A minibinder for bacterial leucyl/phenylalanyl-tRNA--protein transferase

The surface that this binder covers on bacterial leucyl/phenylalanyl-tRNA--protein transferase is made of a helix near the enzyme's N-terminus, the loops around it, a short strand and a helix near the C-terminus. It mixes nonpolar side chains with charged ones. The binder has 87 residues in four helices and meets the target mainly through helices 1 and 4.

Target sequence: MSRRRPPLTPEIVLLGYRAGVFPMDDHGEIAWFSPDPRCIFELDRFNASRSLRKTIQRGVFEVRINSSFRQVVDACADRDDGTWISAEIKRVYCKLFEWGLAHSVETWRAGALAGGLYGVAIGGAFFGESMFHRATDASKVAMAALVERLRERDFQLLDAQWITPHLESLGATEISRDEYLTRLESAINLSCRFA

Starting binder sequence: MEEGKIQVRAFGELFFMIADQDGVDEEIVEYHQDRIERMIDEARNPEELERAKQDLARLIHEGAHLSVIGEGSKQALRRLLRRLLGM

Predicted structure:
């Protein structure tokens, strides 16, 4: 007889991040992951292509922080590879947003949400959860804005879990789990503020 | 007192989720999870809550040495243990 699983809570998720694990929905159940290697961004090595720099310079998108967190999470969950973002995960991360610990970086064009990302900030660590775009470069502009904000606020760690060709093109790299956990301990003990 | 229960409960819930996903016997997980949650729920003072915390710490410590628990999970359990004991 299967055991009832207790509901995921914001407290559990925060404790998980501090322990080096993060949750995803896997076929209706929450699973916890600690990748080896772990994907991160070195904040001084974010790679903006010439085209991306031109898009930013032209002001194609207006960047907003925390103005439509729920819309960003919903849009990320609607992606084909976003099925790990269950209703339970959305509820918990929206609660984290209410607590001031989850954040969104959004790109707007002509009054419409064109792309964005969301994640969680603990101390000097930012855990990037997911991103989406509806227009060319919209998520890349959001990533660039995220990196700039993290640098301005003296963050020390930007976590992206697993590398992809897309993240790699933006300058993401892999470090060993041991190195990740060392950086994590240092970063979460800082007093940085994202918003 | 209620804040302390919420915190200790979060440690227990995360530990038992990790143990279950890594393949610790479901009946063993259920037995110990029920026992720890009862101790937390029934605690009437900080001393009784501390007993629940120390029992949970022992279980986390033992879990970090089980061969069925993956290495990434063992590292997480050791970090959880340090934080729990530092409460």
């Amino acid at each position: 007889m299967s055991r009832r699983r207790p509901p995921l809570t914001p407290e559990i998720v925060l404790l998980g991040y501090r322990a080096g694990v993060f949750p995803m929905d896997d076929h209706g159940e929450i699973a916890w992951f600690s990748p080896d290697p772990r994907c991160i961004f070195e904040l001084d090595r974010f790679n903006a292509s010439r085209s991306l720099r031109k898009t930013i310079q032209r002001g194609v998108f207006e960047v907003r922080i925390n103005s439509s967190f729920r819309q960003v999470v919903d849009a990320c969950a609607d992606r084909d590879d976003g099925t790990w973002i269950s209703a339970e995960i959305k509820r918990v991360y929206c609660k984290l947003f209410e607590w001031g610990l989850a954040h969104s970086v959004e790109t707007w064009r002509a009054g419409a949400l064109a792309g964005g990302l969301y994640g969680v900030a603990i101390g000097g660590a930012f855990f990037g959860e997911s991103m989406f775009h509806r227009a060319t470069d919209a998520s890349k502009v959001a990533m660039a804005a995220l990196v700039e904000r993290l640098r301005e606020r003296d963050f020390q760690l930007l976590d992206a879990q697993w590398i992809t060709p897309h993240l790699e093109s933006l300058g993401a790299t892999e470090i060993s789990r041991d190195e990740y956990l060392t950086r994590l301990e240092s970063a979460i003990n800082l007093s940085c503020r994202f918003a | 007192m209620e804040e302390g229960k919420i915190q200790v409960r979060a440690f227990g819930e995360l530990f038992f989720m990790i143990a279950d996903q890594d393949g610790v016997d479901e009946e063993i997980v259920e037995y110990h999870q029920d026992r720890i949650e009862r101790m937390i729920d029934e605690a009437r003072n900080p001393e009784e809550l501390e007993r629940a915390k120390q029992d949970l710490a022992r279980l986390i410590h033992e879990g970090a040495h089980l061969s069925v628990i993956g290495e990434g999970s063992k590292q997480a359990l050791r970090r959880l243990l340090r934080r729990l004991l530092g409460m």

All structures and changes in binding here are computed from predicted interfaces, and none is measured. Each trial makes one replacement in the current lead, the best design so far, and is compared with it.

The first trial is I6H, in helix 1, where the binder's Ile6 rests against the target's Glu11. Computed binding goes down sharply, and the starting design remains the current lead. The histidine still touches Glu11 and even forms a hydrogen bond with it. That bond may not repay the cost of taking polar groups out of water, whereas isoleucine can lie along the glutamate's carbon chain at little cost.

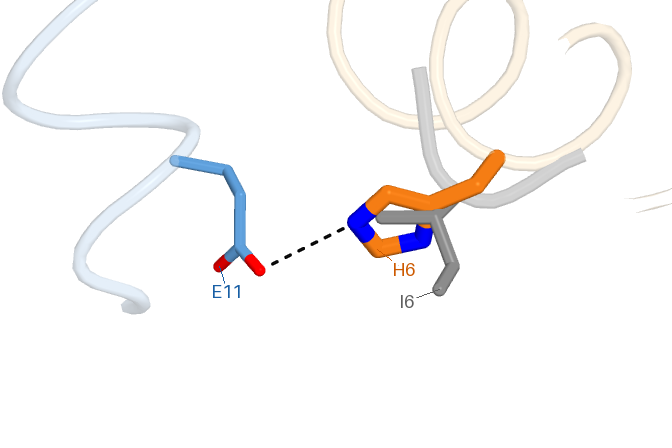
I6H beside target Glu11, with the old side chain in gray, the new one in orange and the target in blue. Dashes in these pictures mark polar contacts in a single prediction; only those that persist from model to model count as bonds in the text.

Farther along helix 1, the binder's Met17 lies against Trp32 on the target's strand. The replacement M17L is predicted to be very harmful and is dropped. No reliable bound arrangement emerges, so there are no new contacts to interpret. Both residues are hydrophobic, but branched leucine may be unable to follow the path of the flexible methionine chain.

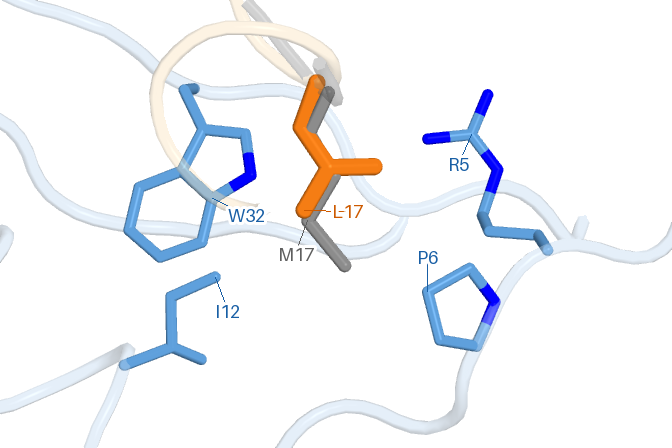
M17L with target Arg5, Pro6, Ile12 and Trp32.

A10L enlarges the binder's Ala10, a helix 1 residue in contact with the target's Glu11. The variant ranks far lower, so alanine stays. Again the binder cannot be placed with confidence. One possibility is that the binder and target helices approach too closely here to admit a leucine.

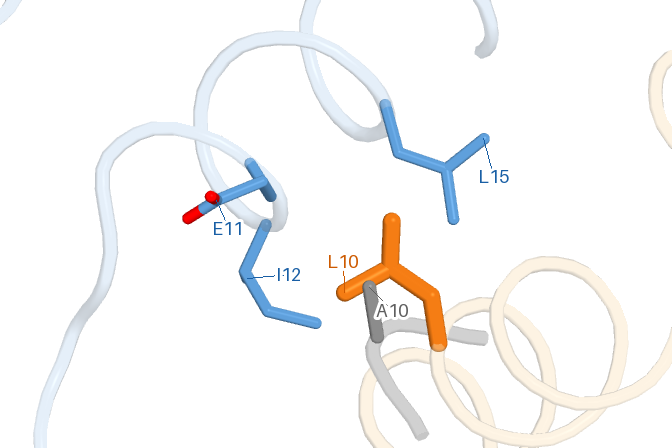
A10L with target Glu11, Ile12 and Leu15.

The binder's Glu13, also in helix 1, sits against the target's Pro6 and Ile12, and E13N exchanges it for a shorter, neutral residue. The predicted effect is positive, and this variant becomes the current lead. Asn13 keeps the same partners, while the binder's Met17 now reaches Pro6 too. Proline and isoleucine offer a carboxylate no compensating charge, so a neutral amide probably sits more comfortably beside them.

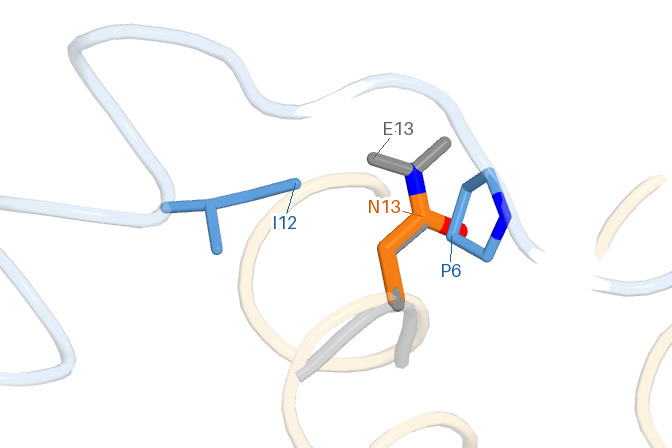
E13N with target Pro6 and Ile12.

In helix 2, Q33D replaces the binder's Gln33, which only grazes the target's Arg4 and Pro6. The result is far inferior by the score and is set aside. The modelled complex is too uncertain to read, and the faint original contacts do not explain so large a drop. Aspartate is a poor helix former, so the cost may lie in the binder's own fold.

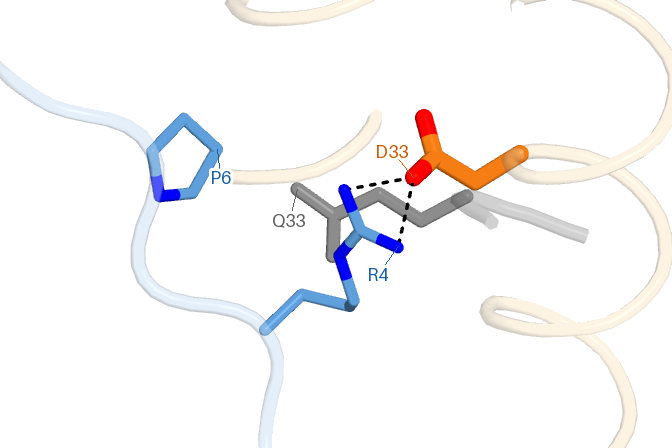
Q33D with target Arg4 and Pro6.

M17S puts a small polar residue in place of the binder's Met17, which in the current lead contacts the target's Pro6, Ile30 and Trp32. Computed binding goes down steeply, and methionine is retained. Serine makes only a glancing contact with Trp32. It is presumably too short and too polar to cover this hydrophobic patch.

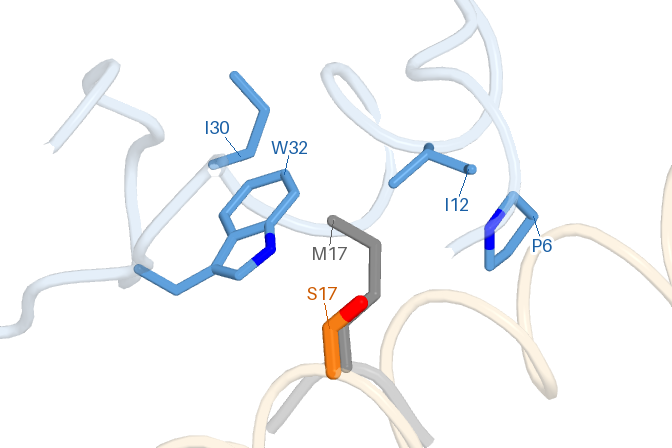
M17S with target Pro6, Ile12, Ile30 and Trp32.

The binder's Glu26, at the start of helix 2, has no consistent contact with the target. Its replacement, E26P, is predicted to be harmless but brings no clear gain, so the current lead is unchanged. The proline just brushes the target's Arg3. Proline is often tolerated in the first turn of a helix, where no backbone amide hydrogen is needed for helical bonding, and that may apply here.

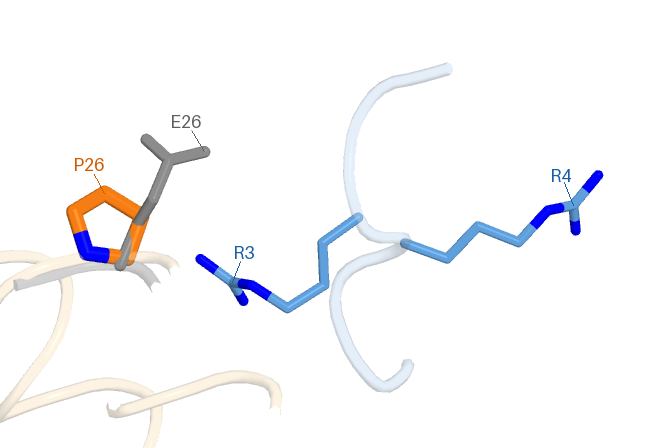
E26P with target Arg3 and Arg4.

In helix 4, R83L replaces the binder's Arg83, which lies against the target's Arg18 with their positive charges close together. This variant ranks higher and takes over as the current lead. Leu83 still contacts Arg18, although the binder's Ala76 loses touch with the target's Ala19. The likely benefit is that leucine removes the repulsion while preserving packing against the arginine.

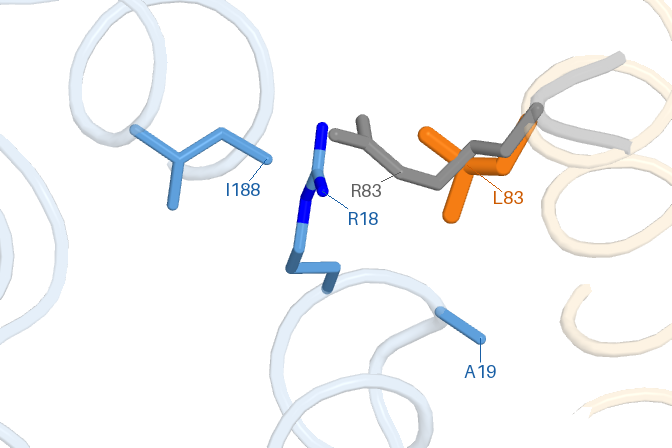
R83L with target Arg18, Ala19 and Ile188.

R79L makes the same exchange one turn earlier. The binder's Arg79 forms a hydrogen bond to the backbone of the target's Arg18, makes a salt bridge with Glu185, and rests on Ala19 and Leu181. The predicted effect is negative, and Arg79 stays. Leucine touches only Ala19, and the binder's Ala76 regains its contact with that residue. The lost polar bonds and shorter reach probably account for the drop. Two arginines on one helix can thus differ in value according to what each faces.

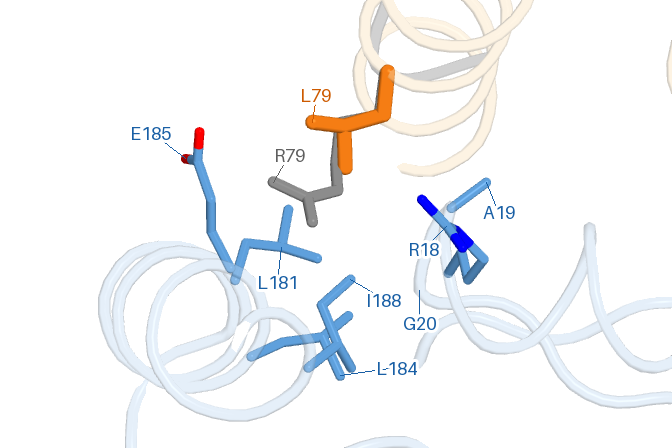
R79L with target residues including Arg18, Ala19, Leu181 and Glu185.

M17F introduces an aromatic ring where the binder's Met17 meets the target's Pro6, Ile30 and Trp32. By the score it is far inferior, and it is not kept. Phenylalanine retains all those partners and adds the target's Arg5 and Ile12, so the contacts alone do not explain the result. A rigid ring may touch more residues while fitting among them less well.

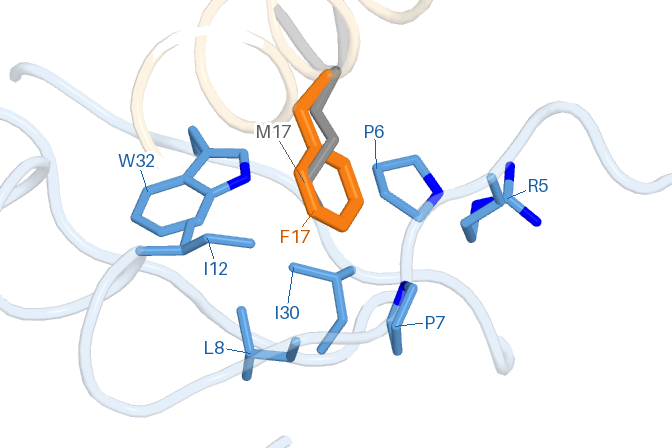
M17F with target residues including Arg5, Pro6, Ile12, Ile30 and Trp32.

N13E returns glutamate to binder position 13, where asparagine contacts the target's Pro6 and Ile12, now with Leu83 present. Computed binding goes down, so Asn13 is carried on. Glutamate touches the same target residues. The comparison agrees in both directions, supporting the inference that this nonpolar spot prefers the shorter, uncharged side chain.

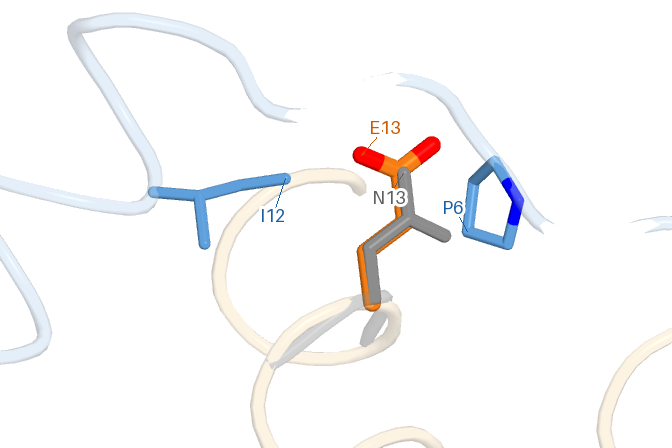
N13E with target Pro6 and Ile12.

E30D shortens the binder's Glu30, a helix 2 residue in marginal contact with the target's Ser2 and Arg3. The variant ranks about level with the current lead and is not adopted. Aspartate skims those residues and Arg4. Elsewhere, the binder's Ile18 gains contact with the target's Trp32, while the binder's Asp20 loses a salt bridge to the target's Arg5. These shifts may offset each other, or may simply matter little.

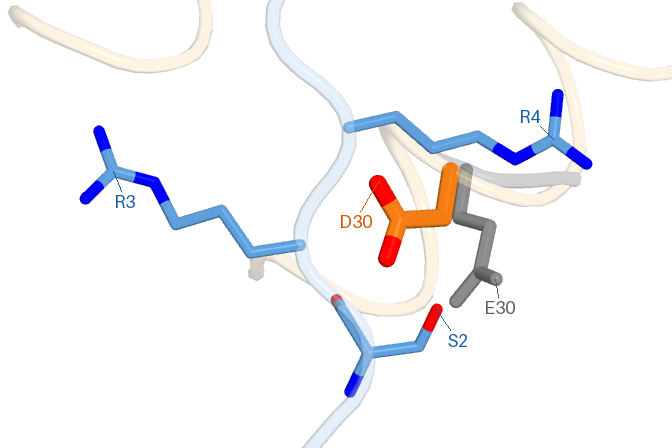
E30D with target Ser2, Arg3 and Arg4.

Back in helix 1, the binder's Phe11 leans on the target's Leu15, and F11A trims it to a methyl group. The replacement is predicted to be helpful and joins the current lead. Ala11 hardly reaches Leu15, but the binder's Leu83 and Met87 now settle against that residue, and its Ile18 meets the target's Trp32. Removing the ring plausibly lets the surrounding surface sit closer to the target. A side chain has to be judged by its effect on its neighbors as well as by its own contacts.

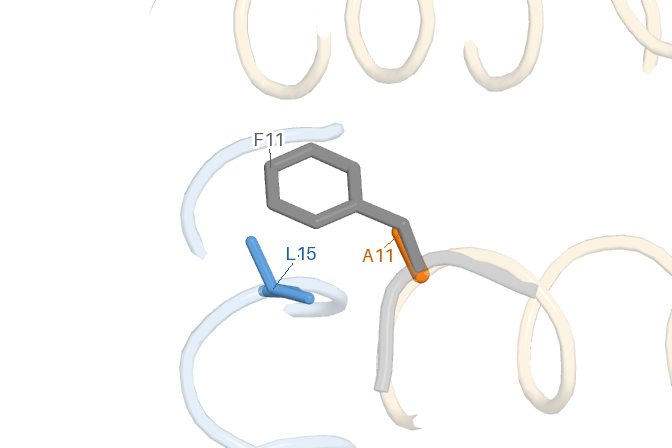
F11A with target Leu15.

R51E reverses the charge of the binder's Arg51, in helix 3, which makes no lasting contact with the target. Computed binding goes up, and the variant becomes the current lead. Glu51 has no steady target partner either, although the binder's Ala76 once more touches the target's Ala19. Direct contacts do not explain the gain, which might reflect the binder's overall charge or a small adjustment of its helices.

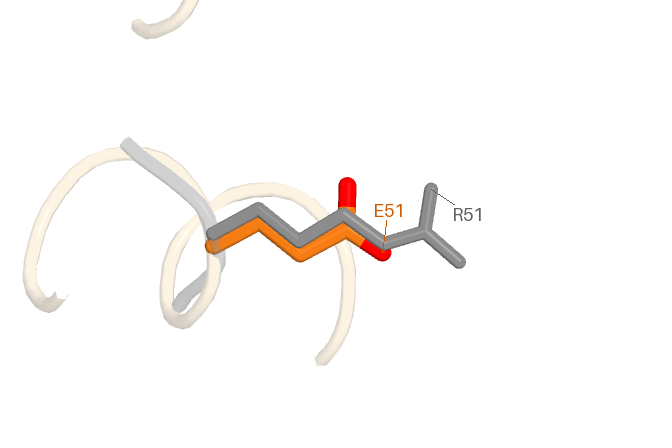
R51E, with no target residue near enough to be drawn.

M17F is now tried in the background containing Ala11 and Glu51, where the binder's Met17 still lies against the target's Pro6, Ile30 and Trp32. The predicted effect is strongly negative, and the current lead stands. This time phenylalanine contacts only Pro6 and Trp32. Taken with the leucine and serine variants, this suggests that the site favors a nonpolar side chain that is long, unbranched and flexible.

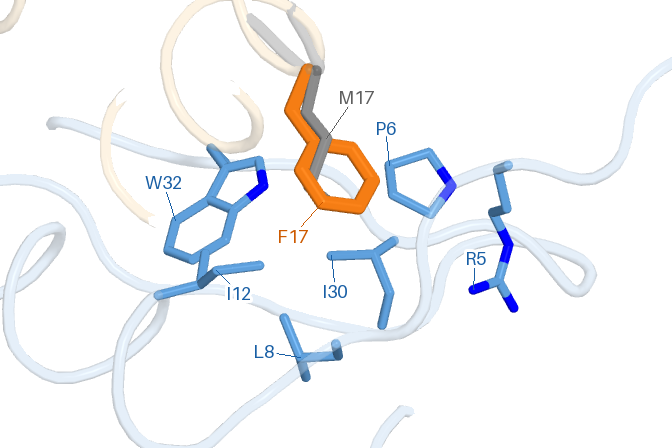
M17F with target residues including Pro6, Ile12, Ile30 and Trp32.

The best design overall carries F11A, E13N, R51E and R83L. It ranks far higher than the starting design, and its interface is predicted with confidence.

Final binder sequence: MEEGKIQVRAAGNLFFMIADQDGVDEEIVEYHQDRIERMIDEARNPEELEEAKQDLARLIHEGAHLSVIGEGSKQALRRLLRLLLGM

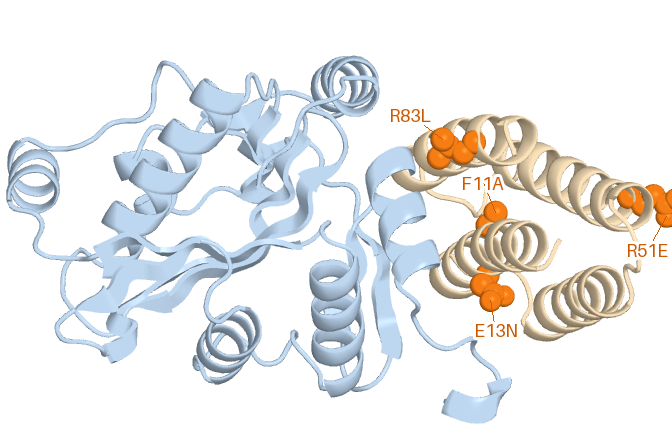
The whole final complex, with the target in pale blue, the binder in pale orange and the side chains that differ from the start as orange spheres.

On this target, the predictions favor a helix 1 that fits closely over the nonpolar surface formed by the target's Pro6, Ile12, Leu15, Ile30 and Trp32. Methionine is preferred at binder position 17, isoleucine at 6, small alanines at 10 and 11, and neutral asparagine at 13. The binder's Leu14 and Ile18 add hydrophobic contact, and its Gln21 forms a hydrogen bond to the backbone of the target's Trp32, though no trial tests these three.

On helix 4, the predictions favor matching each side chain to the charge opposite it: arginine at binder position 79 for the target's Glu185, and uncharged leucine at 83 beside the target's Arg18. The binder's Gln75, also untested, forms hydrogen bonds with the target's Arg177 and Asp178. Away from the interface, glutamate is preferred to arginine at 51, for reasons that remain unclear. The binder features that the predictions disfavor are histidine at 6, bulk at 10 or 11, glutamate at 13, aspartate at 33, positive charge at 83, loss of the polar bonds at 79, and a branched, small or aromatic substitute for Met17.